The target was a nuclear transport factor 2 family protein from Sphingomonadaceae.

Target sequence: MIEPEMESGIRRLLAHAGDCVWRKDLEGYGQCWASDGAWKLLGMTAHGREAIKAMWWQQMAPFDHVWHVAQNVNLAADGDEAIARLYLEETLQITGGGVAAVRGIYHDRYKREDGRWVFARRHFDLIYSGPADMSGRFFPAIDYGPGPADPDPARPATPSAAELFG

Starting minibinder: NYIDENNPESLAIAFFGVMAGALIAFNPEDDPLLKKLLNIDDLTEEDFDKFPFLTEEEKKIFKKHLKFLKKFLRKFRR

Predicted starting complex, target first:
Amino acid sequence: MIEPEMESGIRRLLAHAGDCVWRKDLEGYGQCWASDGAWKLLGMTAHGREAIKAMWWQQMAPFDHVWHVAQNVNLAADGDEAIARLYLEETLQITGGGVAAVRGIYHDRYKREDGRWVFARRHFDLIYSGPADMSGRFFPAIDYGPGPADPDPARPATPSAAELFG
Amino acid sequence: NYIDENNPESLAIAFFGVMAGALIAFNPEDDPLLKKLLNIDDLTEEDFDKFPFLTEEEKKIFKKHLKFLKKFLRKFRR
Repeated sequence: MIEPEMESGIRRLLAHAGDCVWRKDLEGYGQCWASDGAWKLLGMTAHGREAIKAMWWQQMAPFDHVWHVAQNVNLAADGDEAIARLYLEETLQITGGGVAAVRGIYHDRYKREDGRWVFARRHFDLIYSGPADMSGRFFPAIDYGPGPADPDPARPATPSAAELFG
Repeated sequence: NYIDENNPESLAIAFFGVMAGALIAFNPEDDPLLKKLLNIDDLTEEDFDKFPFLTEEEKKIFKKHLKFLKKFLRKFRR
């Protein structure tokens, strides 16, 4: 059973991170992560808060606006930490261009650091990236099972960078 | 500056962020520059001047380390 403080703290973390994305608040975004946090995206893992900030900041550069929403957060306690599977929805206005959409799945681990809930590890699987009318590319669905699982650093990203860029 | 030029992995991670953002922003079938990002061996220093969302400092850093970035991205594709 998840304690109310843990659930509330993690849901506030997720909301705050989305607000940092909207405001392009790099330092605030960085503080959402553990100092030794790890972010796996498209086959690359950024280790540590500064690498995560660098990867995130560069990703944001093409966009005037990013609407970043974590939905259907399936959260479970794991001792004094927590794990989740959640569904990310983004709508992105491209500088000088149209509107893109992203759909993906985060596999998260959360911990307390300095009295605050932070992302310990996040593993992102991309499901859709393309025009906001959803006419772009969908990647194959994966059955992750009934509940959230620990984000396995050895599990390949979906899609891999080779599949996407290759 | 959010790019640690003295840390090779930090530099490569920052550039990977550029690739990830560009992939979302542009269709690789319709964008010659994105095609070059997907086929990294074809990328030249002059191509960085075509990235409207990079600062001049970022362009200088990525140009300076292009050989390393190509080597890193080949390993990543495996």

Every structure and outcome here reflects how a prediction model saw the interface, and none was measured in a lab.

The first mutant changed the binder's glycine 21 to asparagine, and it ranked far worse than the starting design. Gly21, in the first helix, had lain just within reach of the target's Gln59, Pro62 and Phe63. With asparagine, the model could not place the binder reliably. The helix probably passed too close to the target there to admit that side chain.

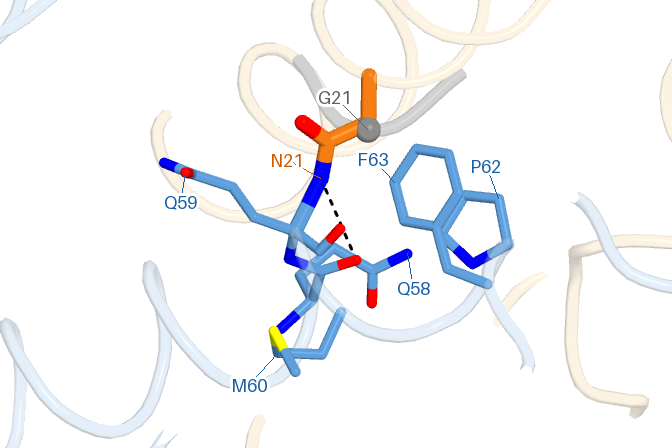
Glycine 21 to asparagine near the target's Gln59, Pro62 and Phe63, with the old side chain gray, the new one orange and target residues blue. These views use one predicted model apiece and draw its polar contacts as dashes; the text counts only contacts that most of the models share.

Isoleucine 24 to threonine, together with phenylalanine 76 to alanine, had a strongly negative predicted effect. Ile24 had nestled among the target's Phe63, Leu92 and Val102, while Phe76, in the fourth helix, had covered the target's Gly43, Met44 and Ala161. No dependable complex emerged. Both mutations removed nonpolar surface, and threonine brought a hydroxyl to a greasy patch, but the blame could not be divided.

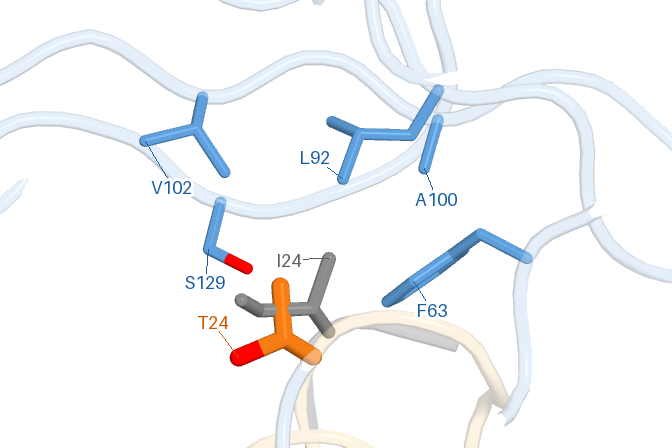
Isoleucine 24 to threonine, overlaid on the earlier pose, with the target's Phe63, Leu92 and Val102.

Phenylalanine 76 to isoleucine, on its own, ranked worse. The ring's contacts around the target's Met44 gave way to an uncertain pose. Isoleucine is hydrophobic too, so the trouble may have been its shape, since branching next to the backbone can be awkward in a helix.

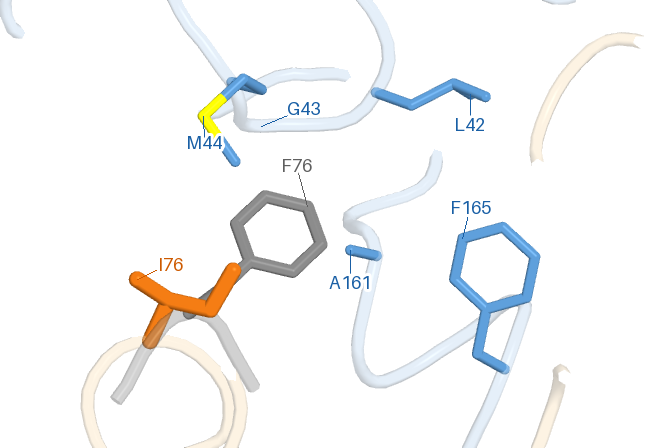
Phenylalanine 76 to isoleucine, overlaid on the earlier pose, with the target's Gly43, Met44 and Ala161.

For serine 10 to leucine, the predicted effect was positive. Ser10, in the first helix, had made no lasting contact, whereas leucine lay against Glu50 and Ala51 on a target helix. The binder's Tyr2 also left the target's Trp57, met Lys53 and Ala54, and formed a hydrogen bond with Glu50. Leucine presumably covered nonpolar surface that serine could not reach. This mutant became the incumbent, the design to beat.

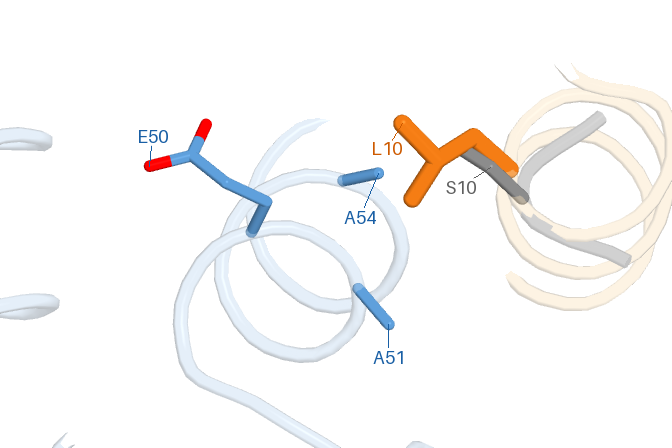
Serine 10 to leucine beside the target's Glu50, Ala51 and Ala54.

Alanine 14 to phenylalanine, combined with glycine 17 to serine, ranked far worse. In the first helix, Ala14 had grazed the target's Ala54 and Gln58, and Gly17 had skimmed Met55, Gln58 and Gln59. The mutant had no trustworthy placement. Light contact need not mean spare room, and either larger side chain might have pushed the helices apart.

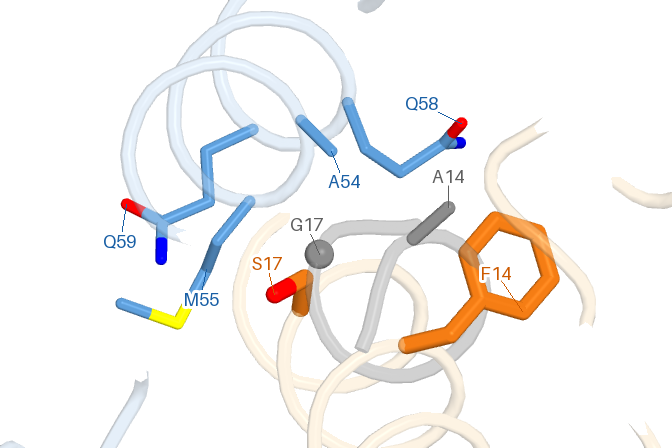
Alanine 14 to phenylalanine and glycine 17 to serine, with the target's Ala54, Met55, Gln58 and Gln59.

Leucine 23 to histidine left the ranking essentially unchanged. Histidine rested on the target's Leu164 and Phe165, as leucine had, and the binder's Tyr2 regained Trp57. This first-helix position apparently tolerated a more polar ring, but the incumbent kept its leucine.

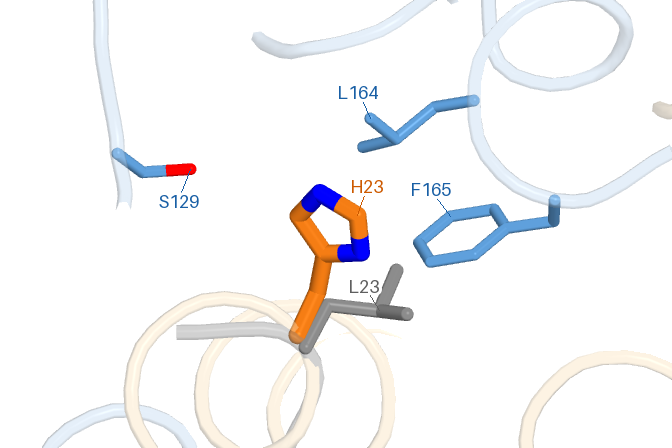
Leucine 23 to histidine with the target's Ser129, Leu164 and Phe165.

Phenylalanine 76 to glutamine, with arginine 77 to alanine, was also neutral. Glutamine held on to the target's Met44 but gave up Gly43 and Ala161, and alanine lost the arginine's faint touch on Ala162. Elsewhere, the binder's Phe16 reached Leu41 and its Met19 left Phe165. Position 76 thus seemed not to need a ring, and glutamine's unbranched chain may have fitted where isoleucine had not. Neither mutation was carried forward from this mutant.

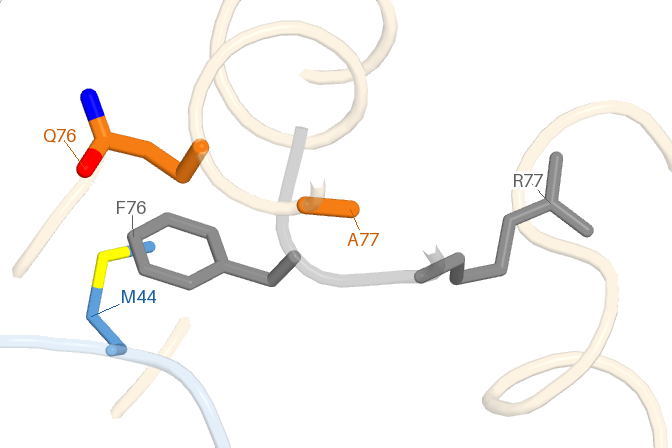
Phenylalanine 76 to glutamine and arginine 77 to alanine near the target's Met44, with the old binder overlaid on the new pose.

The predicted effect of alanine 25 to glutamate was strongly negative. Ala25, in the first helix, had fitted against the target's Pro62, Phe63 and Ile94, and with glutamate the pose became unreliable. A longer, charged side chain was probably hard to accommodate in that snug, nonpolar spot.

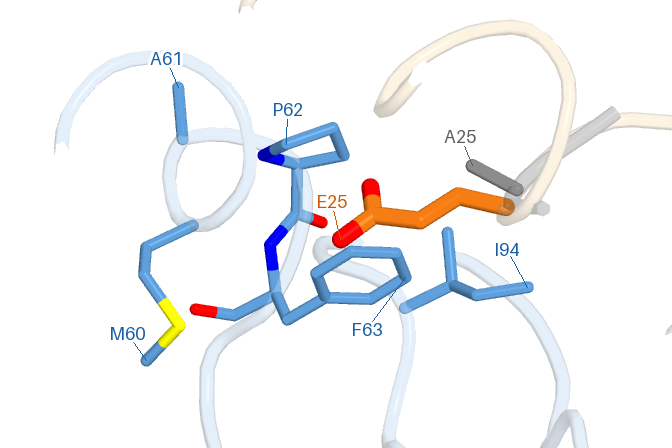
Alanine 25 to glutamate, overlaid on the earlier pose, with the target's Pro62, Phe63 and Ile94.

Leucine 10 to glutamate, paired with arginine 78 to lysine, ranked worse. Glu10 still met the target's Glu50 but no longer Ala51, and the binder's Tyr2 traded Lys53 and its hydrogen bond to Glu50 for Trp57. At the binder's tail, lysine lost only a glancing contact with the target's Ala162. Placing like charges together at position 10 was the likelier cause, though it was not tested alone.

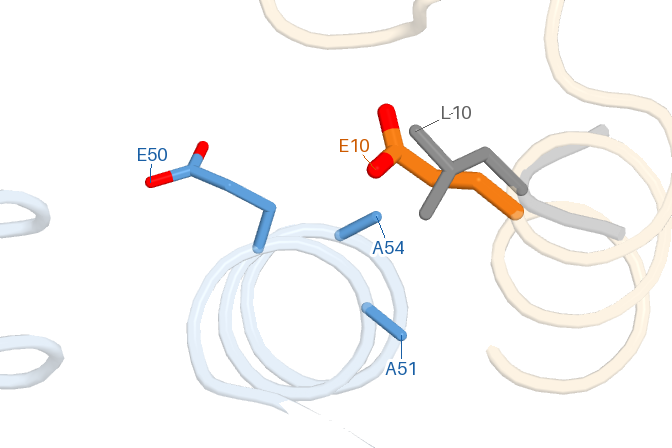
Leucine 10 to glutamate beside the target's Glu50, Ala51 and Ala54.

Isoleucine 3 to tyrosine made no appreciable difference to the ranking. Ile3, in the opening loop, had brushed the target's Gln58, while tyrosine found no consistent partner. The binder's Tyr2 lost its hydrogen bond to Glu50, which suggested that this bond mattered little. The incumbent stayed.

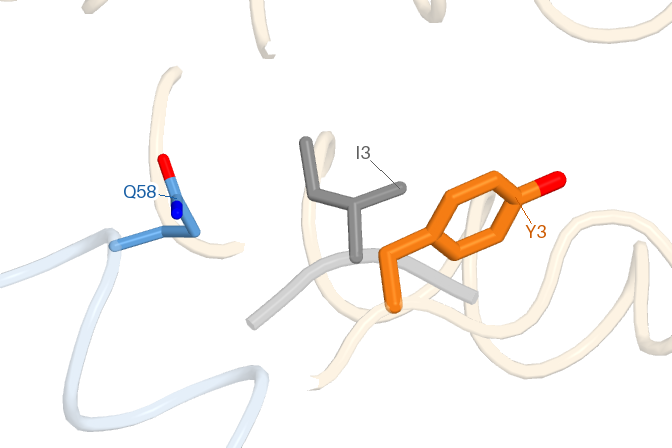
Isoleucine 3 to tyrosine near the target's Gln58.

Leucine 23 to isoleucine and phenylalanine 53 to valine together had a negative predicted effect. Ile23 kept the target's Leu164 but lost Phe165, and the binder's Phe76 slipped off Ala161. Val53, in a binder loop, still met the target's Ala61 and Pro62, although a valine offers less surface than a ring. Either mutation could have been responsible.

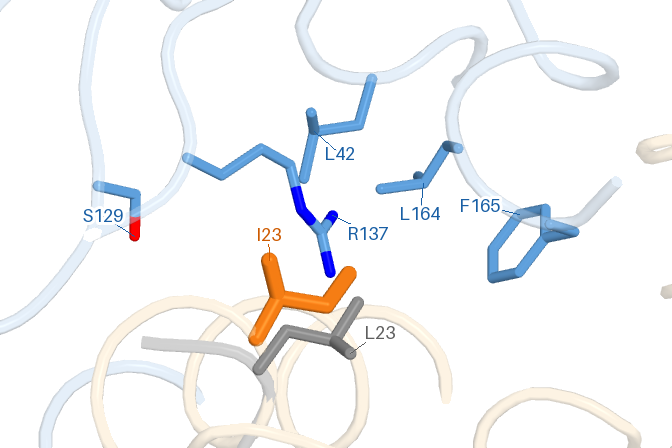
Leucine 23 to isoleucine with the target's Leu42, Leu164 and Phe165.

Phenylalanine 16 to valine, with phenylalanine 76 to glutamine, ranked better. In the first helix, Val16 retained the target's Met44 and Met55 while releasing Leu42 and Phe165, and Gln76 kept only Met44. The binder's Gly17 gained a backbone-to-backbone hydrogen bond with Gln59, its Tyr2 reached Trp57, and its Ile3 settled on Gln58. Meanwhile, binder residues Ile13, Met19 and Leu23 left the target's Met44, Phe165 and Leu164, respectively. Shedding bulk may have let the helix seat more closely. Gln76 had appeared in a neutral pair, which hinted at Val16 without isolating it. Both entered the new incumbent.

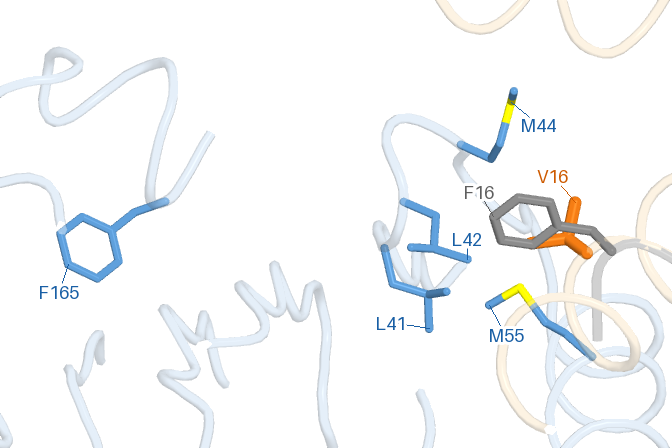
Phenylalanine 16 to valine with the target's Leu42, Met44, Met55 and Phe165.

A mutant carrying alanine 14 to aspartate and alanine 25 to methionine ranked far worse. The alanines had sat by the target's Ala54 and Gln58, and by Pro62, Phe63 and Ile94, respectively, and without them the model found no convincing arrangement. Every enlargement at either position had come in a poorly ranked mutant, whether charged or nonpolar, so crowding was a plausible common cause.

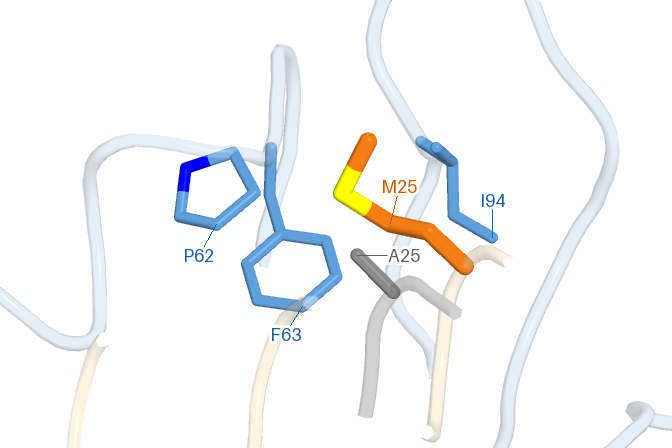
Alanine 25 to methionine with the target's Pro62, Phe63 and Ile94.

With asparagine 27 to serine and glutamate 29 to leucine, the predicted effect was strongly positive. Asn27, late in the first helix, had lacked a stable partner. Ser27 lay against a target strand, hydrogen bonding to Ser129 and to the backbone of Ser129 and Gly130. The neighboring binder residue Pro28 came to rest on the target's Ala100, Gly130 and Pro131. Leu29 made no persistent contact, where glutamate had grazed the target's Arg137. The binder's Gly17 lost its bond to Gln59, and its Leu23 left Leu42. A short hydroxyl side chain probably allowed a close approach to the strand, but the mutations were never separated. Both were carried forward.

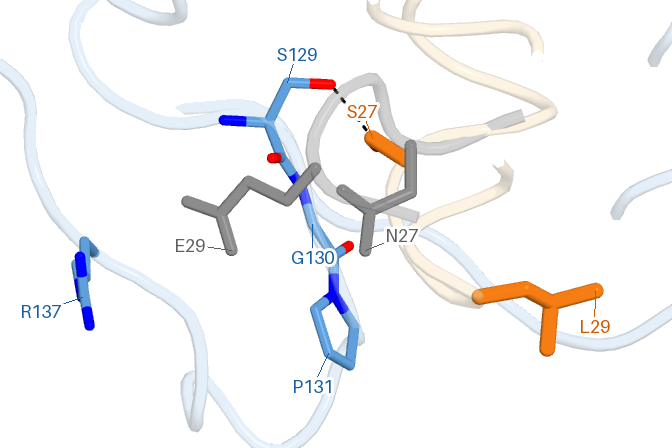
Asparagine 27 to serine and glutamate 29 to leucine, with the target's Ser129, Gly130, Pro131 and Arg137.

Leucine 38 to methionine, alongside phenylalanine 53 to valine, ranked worse than this new incumbent. In the second helix, position 38 merely shifted its light contact from the target's Ala161 to Ala162, staying near Phe165. Val53 again preserved the contacts with the target's Ala61 and Pro62. These contacts did not explain the decline, though both mutants containing Val53 had lost ground.

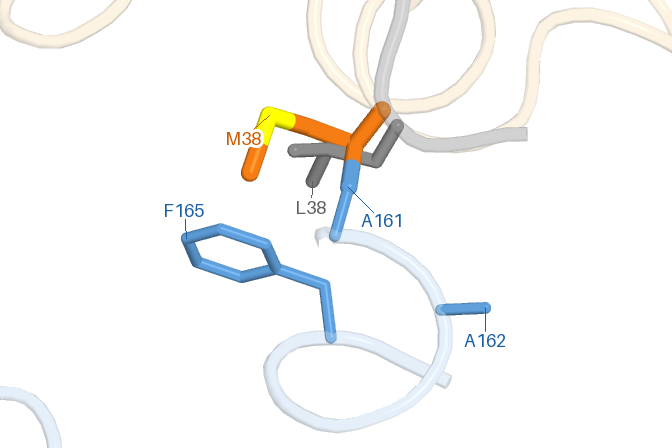
Leucine 38 to methionine near the target's Ala161, Ala162 and Phe165.

Asparagine 1 to serine, with leucine 23 to isoleucine, ranked about level and was not kept. Ser1 skimmed the target's Gln58, where asparagine had made no regular contact. Ile23 leaned on the target's Leu42, replacing leucine's faint contacts with Leu126 and Ser129. Its tolerance here cast further suspicion on Val53 in their earlier pairing, although the incumbent had since changed.

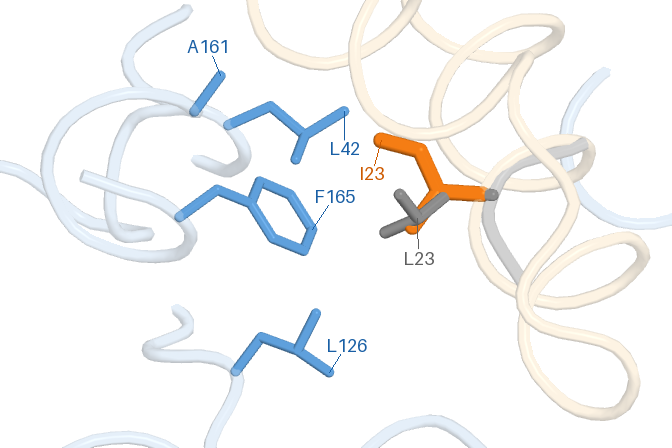
Leucine 23 to isoleucine with the target's Leu42, Leu126 and Phe165.

For leucine 10 to valine plus valine 18 to threonine, the predicted effect was negative. Leu10 had by then been lying against the target's Glu50 and Ala54, but valine only just reached Ala54. Thr18, also in the first helix, exchanged valine's nonpolar contact with the target's Gln58 for a hydrogen bond. Lost reach at position 10 would fit the other mutants there, though threonine may have contributed.

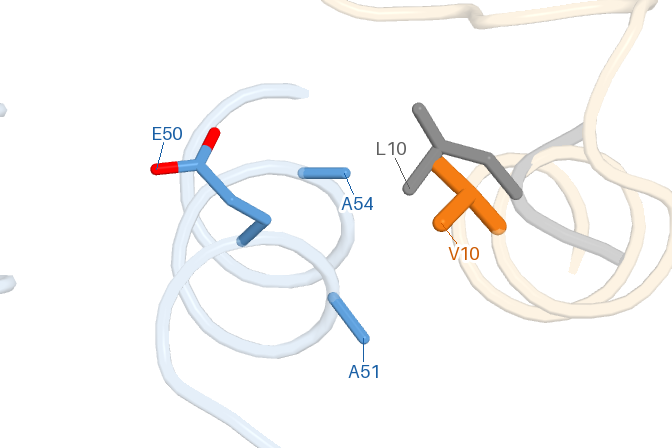
Leucine 10 to valine beside the target's Glu50, Ala51 and Ala54.

The best design overall therefore carried Leu10, Val16, Ser27, Leu29 and Gln76. It ranked far better than the start, and its interface was predicted with confidence.

Final sequence: NYIDENNPELLAIAFVGVMAGALIAFSPLDDPLLKKLLNIDDLTEEDFDKFPFLTEEEKKIFKKHLKFLKKFLRKQRR

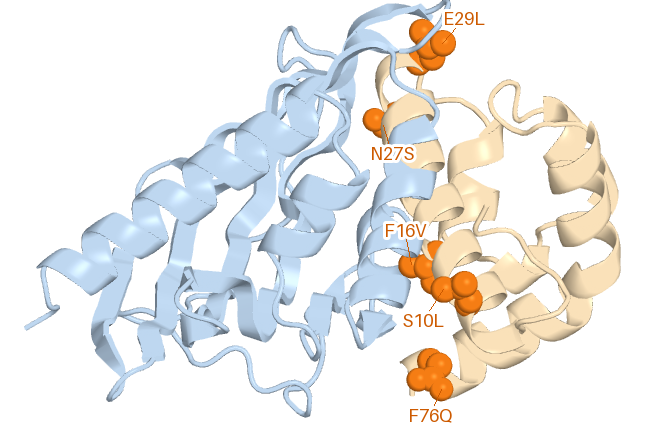
The final complex, with the target pale blue, the binder pale orange and side chains that differ from the start as orange spheres.

Against this target, the predictions favored an interface carried mainly by the binder's first helix. They favored a nonpolar side chain with leucine's reach at position 10, by the target's Glu50 and Ala54, and retained Ile13 and Val16 against its Met55 and Ile24 among its Phe63, Leu92 and Val102. The best design paired a small hydrogen-bonding Ser27 with Pro28 along the target's Ser129 to Pro131. Outside that helix, it kept Tyr2 by the target's Trp57, an aromatic Phe53 on Ala61 and Pro62, and an unbranched Gln76 on Met44. Binder positions 3 and 23 appeared more forgiving.

The predictions argued against a short or acidic residue at binder position 10 and isoleucine at 76 and, less certainly because they came in pairs, against threonine at 24 and valine at 53. Above all, they favored keeping Gly21 and Ala25 small, and probably Ala14 and Gly17 too, where the helix ran closest to the target.